# Shaping an antibody against a putative quinol monooxygenase

A glutamate sits on a helix of the target, a putative quinol monooxygenase from Phyllobacteriaceae, where a phenylalanine, a valine and an arginine of the starting antibody Fv converge. All structures and binding outcomes described here are predicted by computation, and none is measured.

Target sequence: MTSTVGWFIQAEIRSGKLDALKDLISEMCARSRDNEPGTIAYEWLISADGTTGHLHERYADSDAALTHLASFGENFAERFMPLVGALNMSVYGSPSEALSRELADMEPVYFEKVDGFAR

Starting Fv: VH: QVQLQQSGPGLVKPSQTLSLTCGISGDSITEPLVFWNWLRQSPSRGLEWLGRTLVSSSVPNDYAVSMKSRITINPDTSRNQFSLQLNSVTPEDTAVYYCARLLVGFFGKPKPRMDVWGRGTLVTVSS VL: QSVLTQPPSASGTPGQRVTISCSGSSSNIGSFSVNWYQQVPGKPPKLLIYYNDQRPSGVSDRFSGSKSGTSASLAISGLQSEDEADYYCEALDYSLNARVFGGGTKLTVL

Structure prediction before any mutation:
């Protein structure tokens, strides 16, 4: 039994940074797709007016999530943060103690799974 | 306090394989958001990053492009250590080799840094 | 040649302030934070400054760092004889997919 975890992030896109963010998103998606089989969903969405980004992520387990966080922290975080303003995070499932510790600085809202499925 | 203990031979003949080991005490090689690195230092090339591993079955190692065809870094979780193999060495591979821990974080503290280093191992490549 | 450019030497007298520069490009310092290491002869590098301007626990506040554009600077105030060492800057470079270092600066305390 895998203990899948996931999260949603809403990001304010800084004025004039949309094209740079889209380029970075393409690079981030390619790296995770090519190297992270435990990252089972990684979707970036941009509002029609280009001011808000939504990111939906799902991981096979907490170790897969931590693997993604290490890669993101190493390769992308410092290039990403200047492109965005406010970030809000909602965390889904039952994260391990180690994962919860690493997410704590984002002050996420946590949601337990009640029921559902994905195909 | 985390310490890195390096071992391996200090003399290697040209065309052979350089092999070094870095043991970890005070931390686990499986610690999340921690990369385990090899570097070297020589008068001619200065300080040079060679590659790193994250202990996970799903994440490949990263190696310096110039080293990619000759280098392998292998974790050994049962011994809490990681190794460097550098094939087909030449005298230009003579250097002090270091292992180092790279700490990484997420949005709150994405501050990658090599905070712990081994003492170094001088490896001389000579006939 | 090292990817990041540092002056090969710097000097000062006790009590002075000394700065050491580190010049890079958009693919390294322009995109990533800079770390600084102190190396006493015969010893491994020791982390001195990370994330441009942060000090690890146990590092004196006489050491400070800054970054502007594609360049970084290490400043040492109240220079002491114990500061005589080699100093290296470091950053990730996304075009090389590697961590890159400066050539080092030998600091002499006169």
């Amino acid at each position: 039994m895998t203990s899948t975890v996931g999260w949603f992030i809403q990001a304010e896109i800084r004025s004039g940074k949309l094209d740079a963010l889209k380029d970075l998103i393409s690079e981030m998606c390619a790296r995770s797709r090519d190297n992270e089989p435990g990252t089972i969903a990684y979707e970036w969405l941009i509002s029609a007016d280009g001011t808000t980004g939504h990111l939906h992520e799902r991981y096979a387990d907490s170790d897969a999530a931590l693997t993604h966080l290490a890669s993101f922290g190493e390769n992308f975080a410092e290039r990403f943060m200047p492109l965005v303003g406010a970030l809000n995070m909602s965390v889904y499932g039952s994260p391990s103690e180690a994962l919860s510790r690493e997410l704590a600085d984002m002050e996420p809202v946590y949601f337990e799974k009640v029921d559902g499925f994905a195909r | 306090q985390v310490q890195l203990q390096q071992s391996g031979p200090g003399l290697v003949k040209p065309s052979q394989t350089l092999s070094l080991t870095c043991g970890i005490s005070g931390d686990s090689i499986t610690e999340p958001l921690v990369f385990w690195n090899w570097l070297r230092q020589s008068p001619s090339r200065g300080l040079e990053w060679l590659g790193r591993t994250l202990v996970s079955s799903s994440v490949p190692n990263d190696y310096a492009v110039s080293m990619k065809s000759r280098i392998t870094i292998n974790p050994d979780t049962s011994r809490n250590q990681f190794s460097l193999q550098l094939n087909s060495v030449t005298p230009e591979d003579t250097a002090v080799y270091y292992c180092a821990r790279l700490l990484v974080g997420f949005f709150g503290k994405p501050k990658p840094r090599m905070d712990v280093w081994g003492r170094g191992t001088l490896v001389t490549v000579s006939s | 040649q090292s990817v990041l450019t540092q002056p090969p030497s710097a000097s000062g007298t006790p009590g002075q302030r000394v700065t050491i520069s580190c010049s890079g490009s958009s693919s390294n310092i322009g995109s990533f934070s800079v770390n600084w290491y102190q190396q006493v002869p015969g010893k491994p590098p020791k982390l001195l400054i990370y994330y441009n301007d942060q000090r690890p626990s146990g590092v004196s506040d006489r050491f400070s760092g800054s970054k502007s554009g594609t360049s970084a600077s290490l400043a040492i105030s109240g220079l002491q004889s114990e500061d005589e060492a080699d100093y290296y800057c470091e950053a990730l470079d996304y075009s090389l997919n590697a961590r890159v270092f400066g050539g080092g600066t030998k600091l002499t305390v006169l």

Residues are numbered sequentially along each chain, without an antibody numbering scheme. Each design modifies the running best, initially the starting Fv, and is compared with it.

## The helix around Thr67 and Glu74

The first design combines heavy-chain Leu54Asn, Ser56Met and Gly105Ala, and is far inferior by the score. In the starting CDR-H2, Leu54 rests against target Thr67 and Ala70 while Ser56 hydrogen-bonds to Thr67. Gly105, in CDR-H3, only grazes target Leu69 and Gly73. The variant has no reliable predicted pose, so losing a nonpolar contact and a hydroxyl is just one possible explanation.

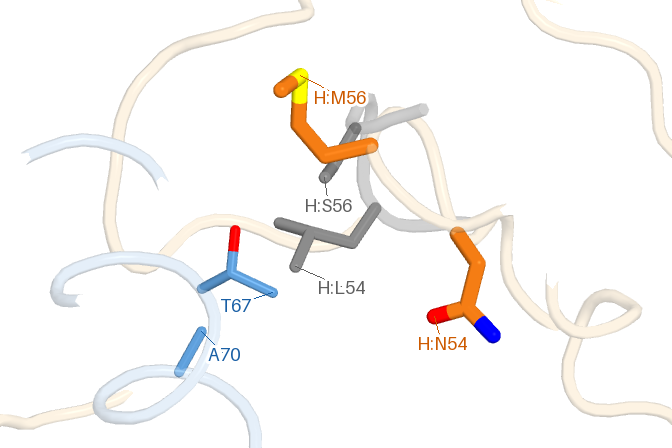
Heavy-chain Ser56Met and Leu54Asn are overlaid on the earlier pose near target Thr67 and Ala70, with old side chains gray, new ones orange and target residues blue. In every panel, a dashed line is a polar contact in that particular model; the text follows the consensus of the predictions, so the two can differ.

Heavy-chain Gly108Asp with light-chain Tyr51Leu and Leu92Phe is inferior by the score. Gly108 has no stable target contact, whereas Asp108 brings a negative charge near target Asp105. Leu51 gives up most of the tyrosine's packing against target Glu78. Phe92 fits more closely against target Glu74 and Asn75 than leucine does, but repulsion and lost packing may outweigh that gain.

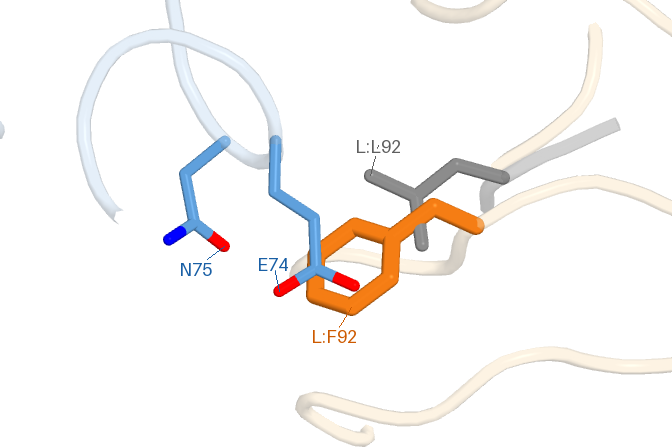
Light-chain Leu92Phe is shown beside target Glu74 and Asn75.

Heavy-chain Ser56Thr alone leaves the score about level. Both side chains hydrogen-bond to target Thr67, so the extra methyl group appears to be tolerated without adding much. The starting Fv remains the running best.

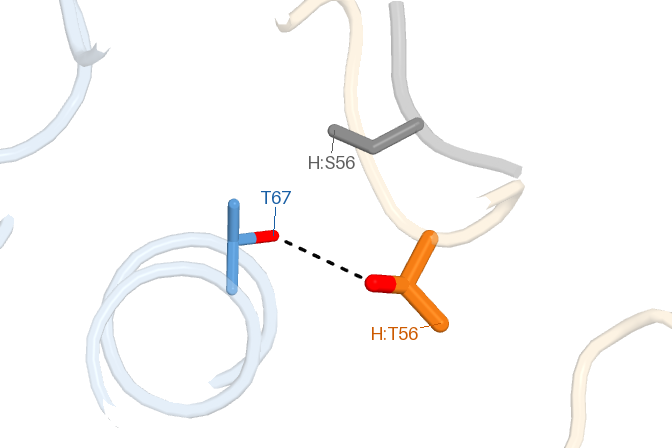
Heavy-chain Ser56Thr is shown with target Thr67.

## The hydrophobic patch and the Glu78–Arg79 edge

With heavy-chain Val104Thr and Phe107Met plus light-chain Tyr94Val, the design is far inferior by the score. Originally, Phe107 nestles among target Ile9, Phe72, Phe80, Leu87 and Met106, Val104 covers Gly73 and Glu74, and Tyr94 lies against Arg79. No dependable pose emerges for the variant. A flexible methionine may fill the hydrophobic patch less well than a ring, but the three mutations cannot be separated.

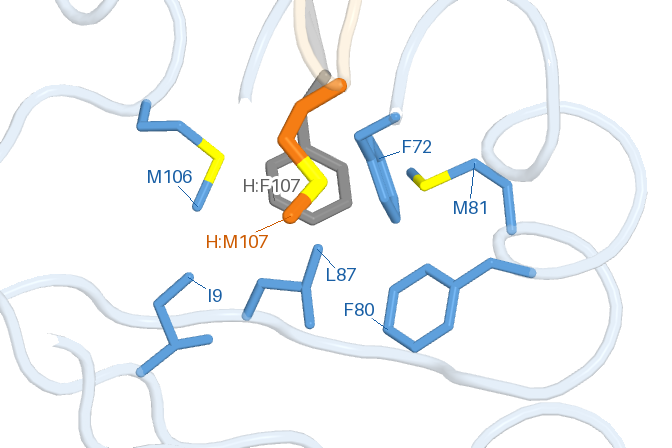
Heavy-chain Phe107Met is shown among target Ile9, Phe72, Phe80, Met81, Leu87 and Met106.

Heavy-chain Ser58Asp, together with light-chain Phe32Leu and Ser33Thr, is also far inferior by the score. In the running best, Ser58 touches target Pro37, Phe32 leans on Arg79, and Ser33 hydrogen-bonds to Glu78 through both backbone and side chain. Branching at position 33 could disturb that geometry, though the variant's placement is too uncertain to tell.

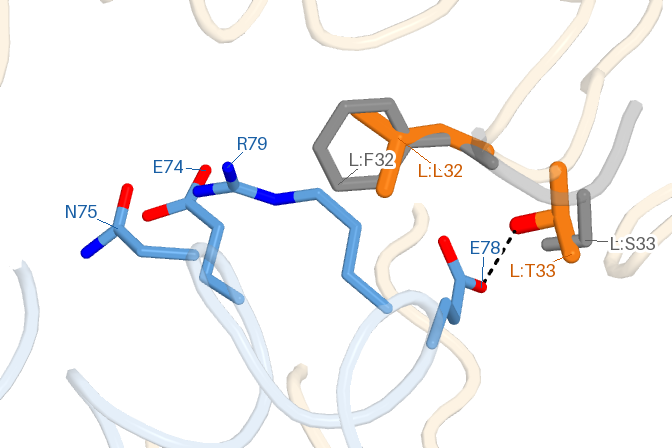
Light-chain Phe32Leu and Ser33Thr are shown near target Glu74, Asn75, Glu78 and Arg79.

The next design carries heavy-chain Pro112Asn and light-chain Phe32Asn and Tyr94Lys. It is superior by the score and becomes the running best. Pro112 only brushes target Gly73 and Glu78, while the Asn112 amide hydrogen-bonds to the backbone of Gly73 and Glu74.

The other changes look less helpful. Asn32 largely lets go of target Arg79, and Lys94 packs against that arginine despite their shared positive charge. Heavy-chain Pro60 and Phe106 also lose packing on target Asn35 and Leu103, respectively. The new hydrogen bonds may compensate, but no mutation is tested alone.

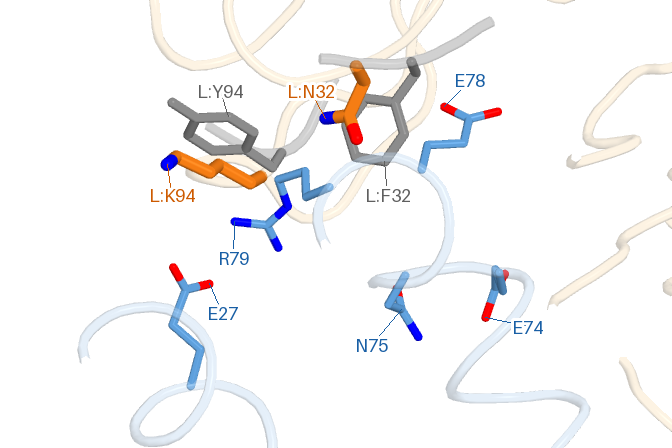
Light-chain Phe32Asn and Tyr94Lys are shown with target Glu27, Glu74, Asn75, Glu78 and Arg79.

## Around Leu69 and Glu102

Combining heavy-chain Leu33Phe and Asn112Ala with light-chain Asn32Tyr gives a design far inferior by the score. Phe33 keeps the leucine's contacts with target Leu69, Ala70 and Glu102 and adds Leu66, while Tyr32 restores packing on Arg79. Ala112 makes a backbone hydrogen bond to target Glu78 but loses the asparagine's bonds to Gly73 and Glu74. The salt bridge from heavy-chain Asp62 to target Arg31 disappears too. These polar links may be worth more than the added aromatic surface.

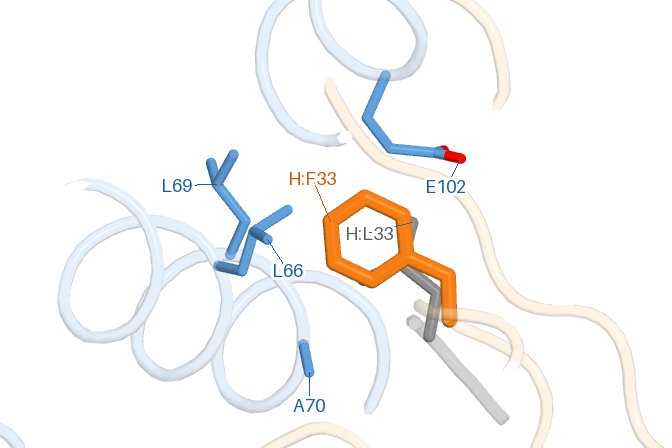
Heavy-chain Leu33Phe is shown with target Leu66, Leu69, Ala70 and Glu102.

Heavy-chain Gly105Gln, Phe106His and Asn112Tyr together are far inferior by the score. Gln105 merely skims the target helix. His106 hydrogen-bonds to target Glu102 but abandons the phenylalanine's packing on Leu69 and Phe72, and Tyr112 finds no lasting contact. Nearby, heavy-chain Phe107 picks up target Leu69, while Ser56 loses its bond to Thr67 and Val104 slips off Glu74. The result is consistent with a need for hydrophobic cover at 106 and a compact polar group at 112.

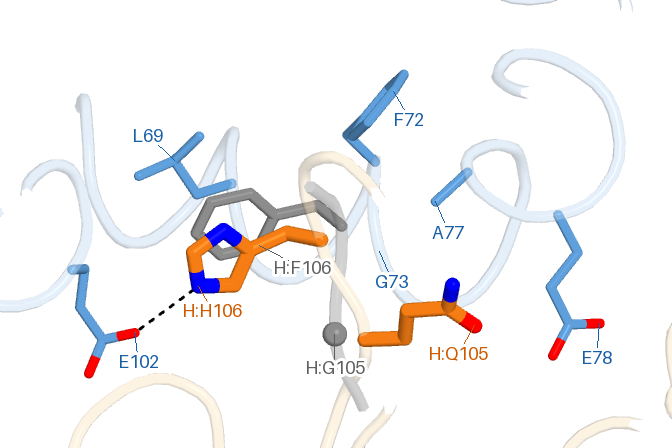
Heavy-chain Phe106His and Gly105Gln are shown with target Leu69, Phe72, Gly73, Ala77, Glu78 and Glu102.

## The margins of CDR-H2 and CDR-H3

Heavy-chain Pro60Ala is superior by the score and is carried forward. The proline only grazes target Asn35, and alanine makes no persistent contact. Heavy-chain Val59 leaves target Thr67, and Asp62 no longer sits close to the like-charged Glu74. Removing the proline ring may let the loop relax and ease that repulsion, an indirect effect.

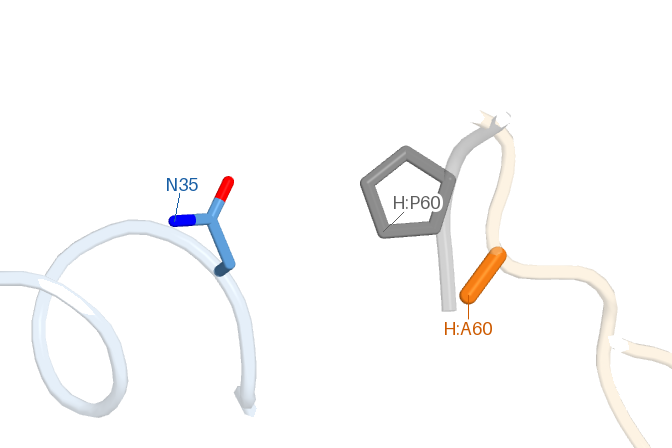
Heavy-chain Pro60Ala is shown near target Asn35.

By the score, heavy-chain Leu102Pro is far inferior. The leucine hardly reaches target Glu74, so direct contact does not explain the drop, and the variant lacks a trustworthy pose. Proline restricts the backbone and removes its amide hydrogen, which could distort the base of CDR-H3.

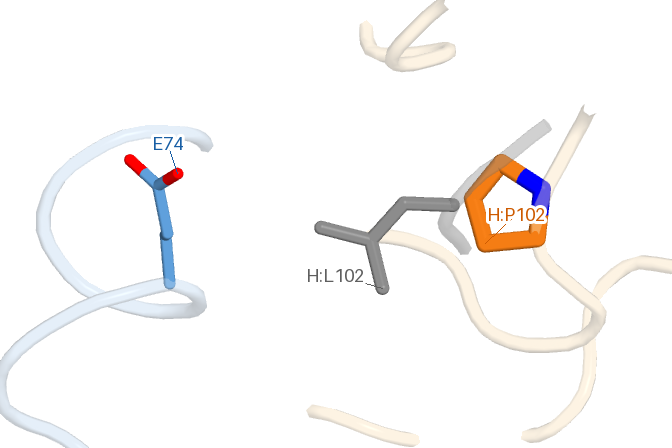
Heavy-chain Leu102Pro is overlaid on the earlier pose near target Glu74.

## The light chain at Glu78

Light-chain Ser33Ile proves far inferior by the score. The backbone hydrogen bond to target Glu78 survives, but nonpolar packing replaces the side-chain bond. Heavy-chain Phe106 and Phe107 gain contacts with target Leu103 and Ile9, respectively, without rescuing the design. The carboxylate seems to favor a small hydroxyl partner. Since the earlier design containing threonine also fared badly, branching may matter as well.

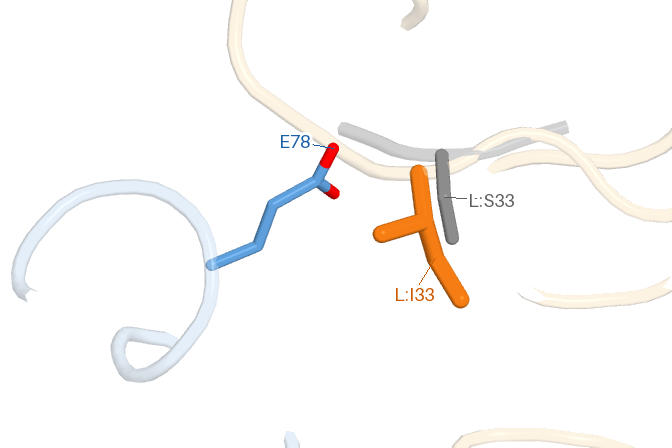
Light-chain Ser33Ile is shown against target Glu78.

Light-chain Tyr51Asp is inferior by the score. A CDR-L2 ring that packs against target Glu78 gives way to a carboxylate that should repel it. Leucine here also loses packing, in another inferior design, so the ring's reach may count alongside charge.

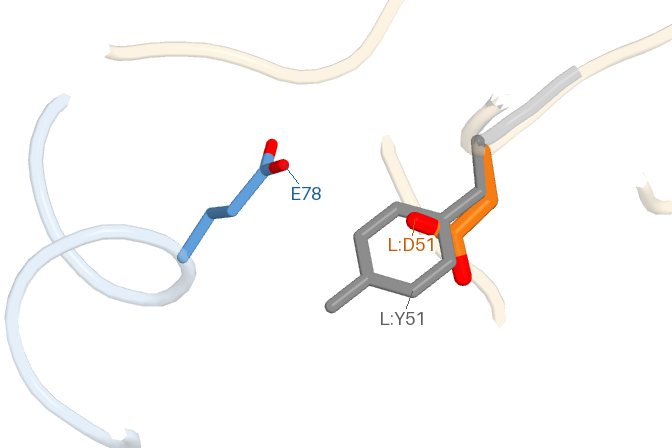
Light-chain Tyr51Asp is shown beside target Glu78.

## The surface from Ala70 to Glu74

Heavy-chain Ser56Thr and Val104Ile with light-chain Asn97Asp make a design that is superior by the score and becomes the running best. Ile104 extends the valine's contact with target Glu74 across Ala70 and Gly73, whose minimal side chains leave room for a larger hydrophobic group. Thr56 keeps the serine's packing on target Asp63 and restores the hydrogen bond to Thr67. Asp97 loses the asparagine's bond to target Arg31 and scarcely contacts it, despite their opposite charges.

Target Glu74 also gains packing from heavy-chain Arg52 and light-chain Leu92, and a salt bridge from light-chain Arg99. This fuller enclosure plausibly explains the predicted improvement, although the credit belongs to the set.

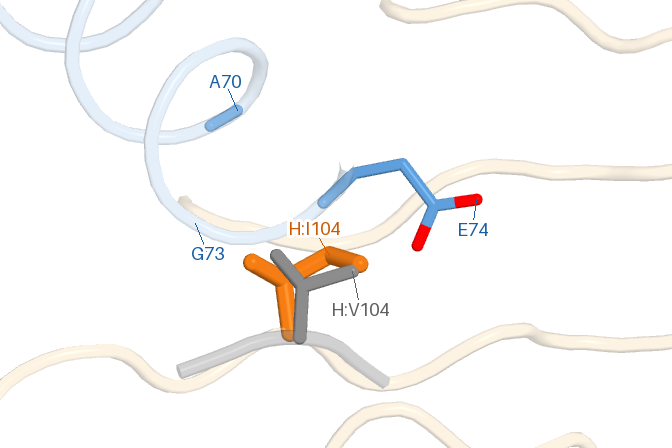
Heavy-chain Val104Ile is shown over target Ala70, Gly73 and Glu74.

Heavy-chain Phe35Ile, Ile104Asp and Phe107Tyr yield a design inferior by the score. Ile35 retains target Glu74 but loses Ala70. Tyr107 keeps target Met81, Leu87 and Met106 while trading Phe72 for Asp105. Asp104 preserves the isoleucine's contacts and hydrogen-bonds to the Glu74 backbone, but places an acid beside an acid.

Heavy-chain Asn112 gains a bond to that backbone too, and heavy-chain Pro110 and light-chain Leu92 pack on target Ala77 and Asn75, respectively. However, Glu74 loses the Arg99 salt bridge and its packing with Arg52 and Leu92, which may be the greater cost.

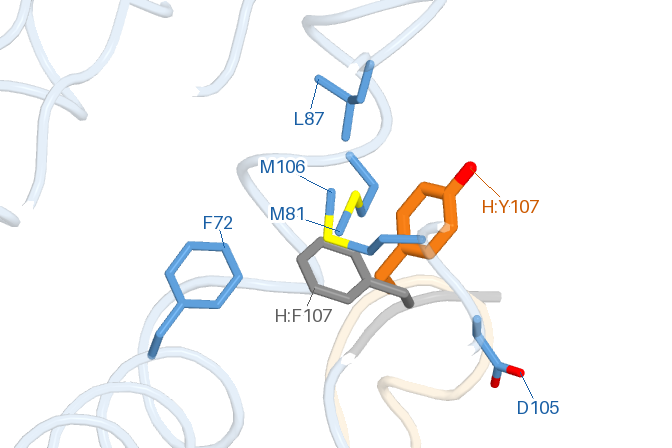
Heavy-chain Phe107Tyr is shown with target Phe72, Met81, Leu87, Asp105 and Met106.

## What the target wants

The best design carries heavy-chain Ser56Thr, Pro60Ala, Val104Ile and Pro112Asn, and light-chain Phe32Asn, Tyr94Lys and Asn97Asp. It is far superior to the starting Fv by the score, and its interface is predicted with confidence.

Final Fv: VH: QVQLQQSGPGLVKPSQTLSLTCGISGDSITEPLVFWNWLRQSPSRGLEWLGRTLVTSSVANDYAVSMKSRITINPDTSRNQFSLQLNSVTPEDTAVYYCARLLIGFFGKPKNRMDVWGRGTLVTVSS VL: QSVLTQPPSASGTPGQRVTISCSGSSSNIGSNSVNWYQQVPGKPPKLLIYYNDQRPSGVSDRFSGSKSGTSASLAISGLQSEDEADYYCEALDKSLDARVFGGGTKLTVL

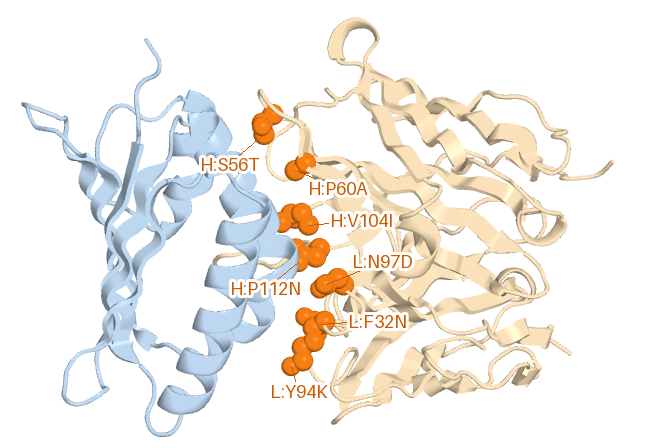
The final complex has the target in pale blue, the Fv in pale orange and the side chains that differ from the start as orange spheres.

The predictions favor surrounding target Glu74 with positive charge, from heavy-chain Arg52 and light-chain Arg99, and with nonpolar packing, from heavy-chain Phe35 and Ile104 and light-chain Leu92. They also favor phenylalanines at heavy-chain 106 and 107 over the patch formed by target Leu69, Phe72, Met81, Leu87 and Met106, though both positions are varied only in combination.

Among polar contacts, the clearest predicted preferences are at target Glu78: a serine at light-chain 33, with a tyrosine alongside at 51. The best model also pairs heavy-chain Asn112 with the target Gly73 backbone, Thr56 and Ser57 with Thr67 and Asp63, and Asp62 with Arg31.

The predictions disfavor new acids beside target Glu78, and possibly beside Glu74 and Asp105, as well as a hydrophobic replacement for light-chain Ser33. Proline is disfavored at heavy-chain 102 and, relative to alanine, at 60, so even positions with little target contact deserve attention.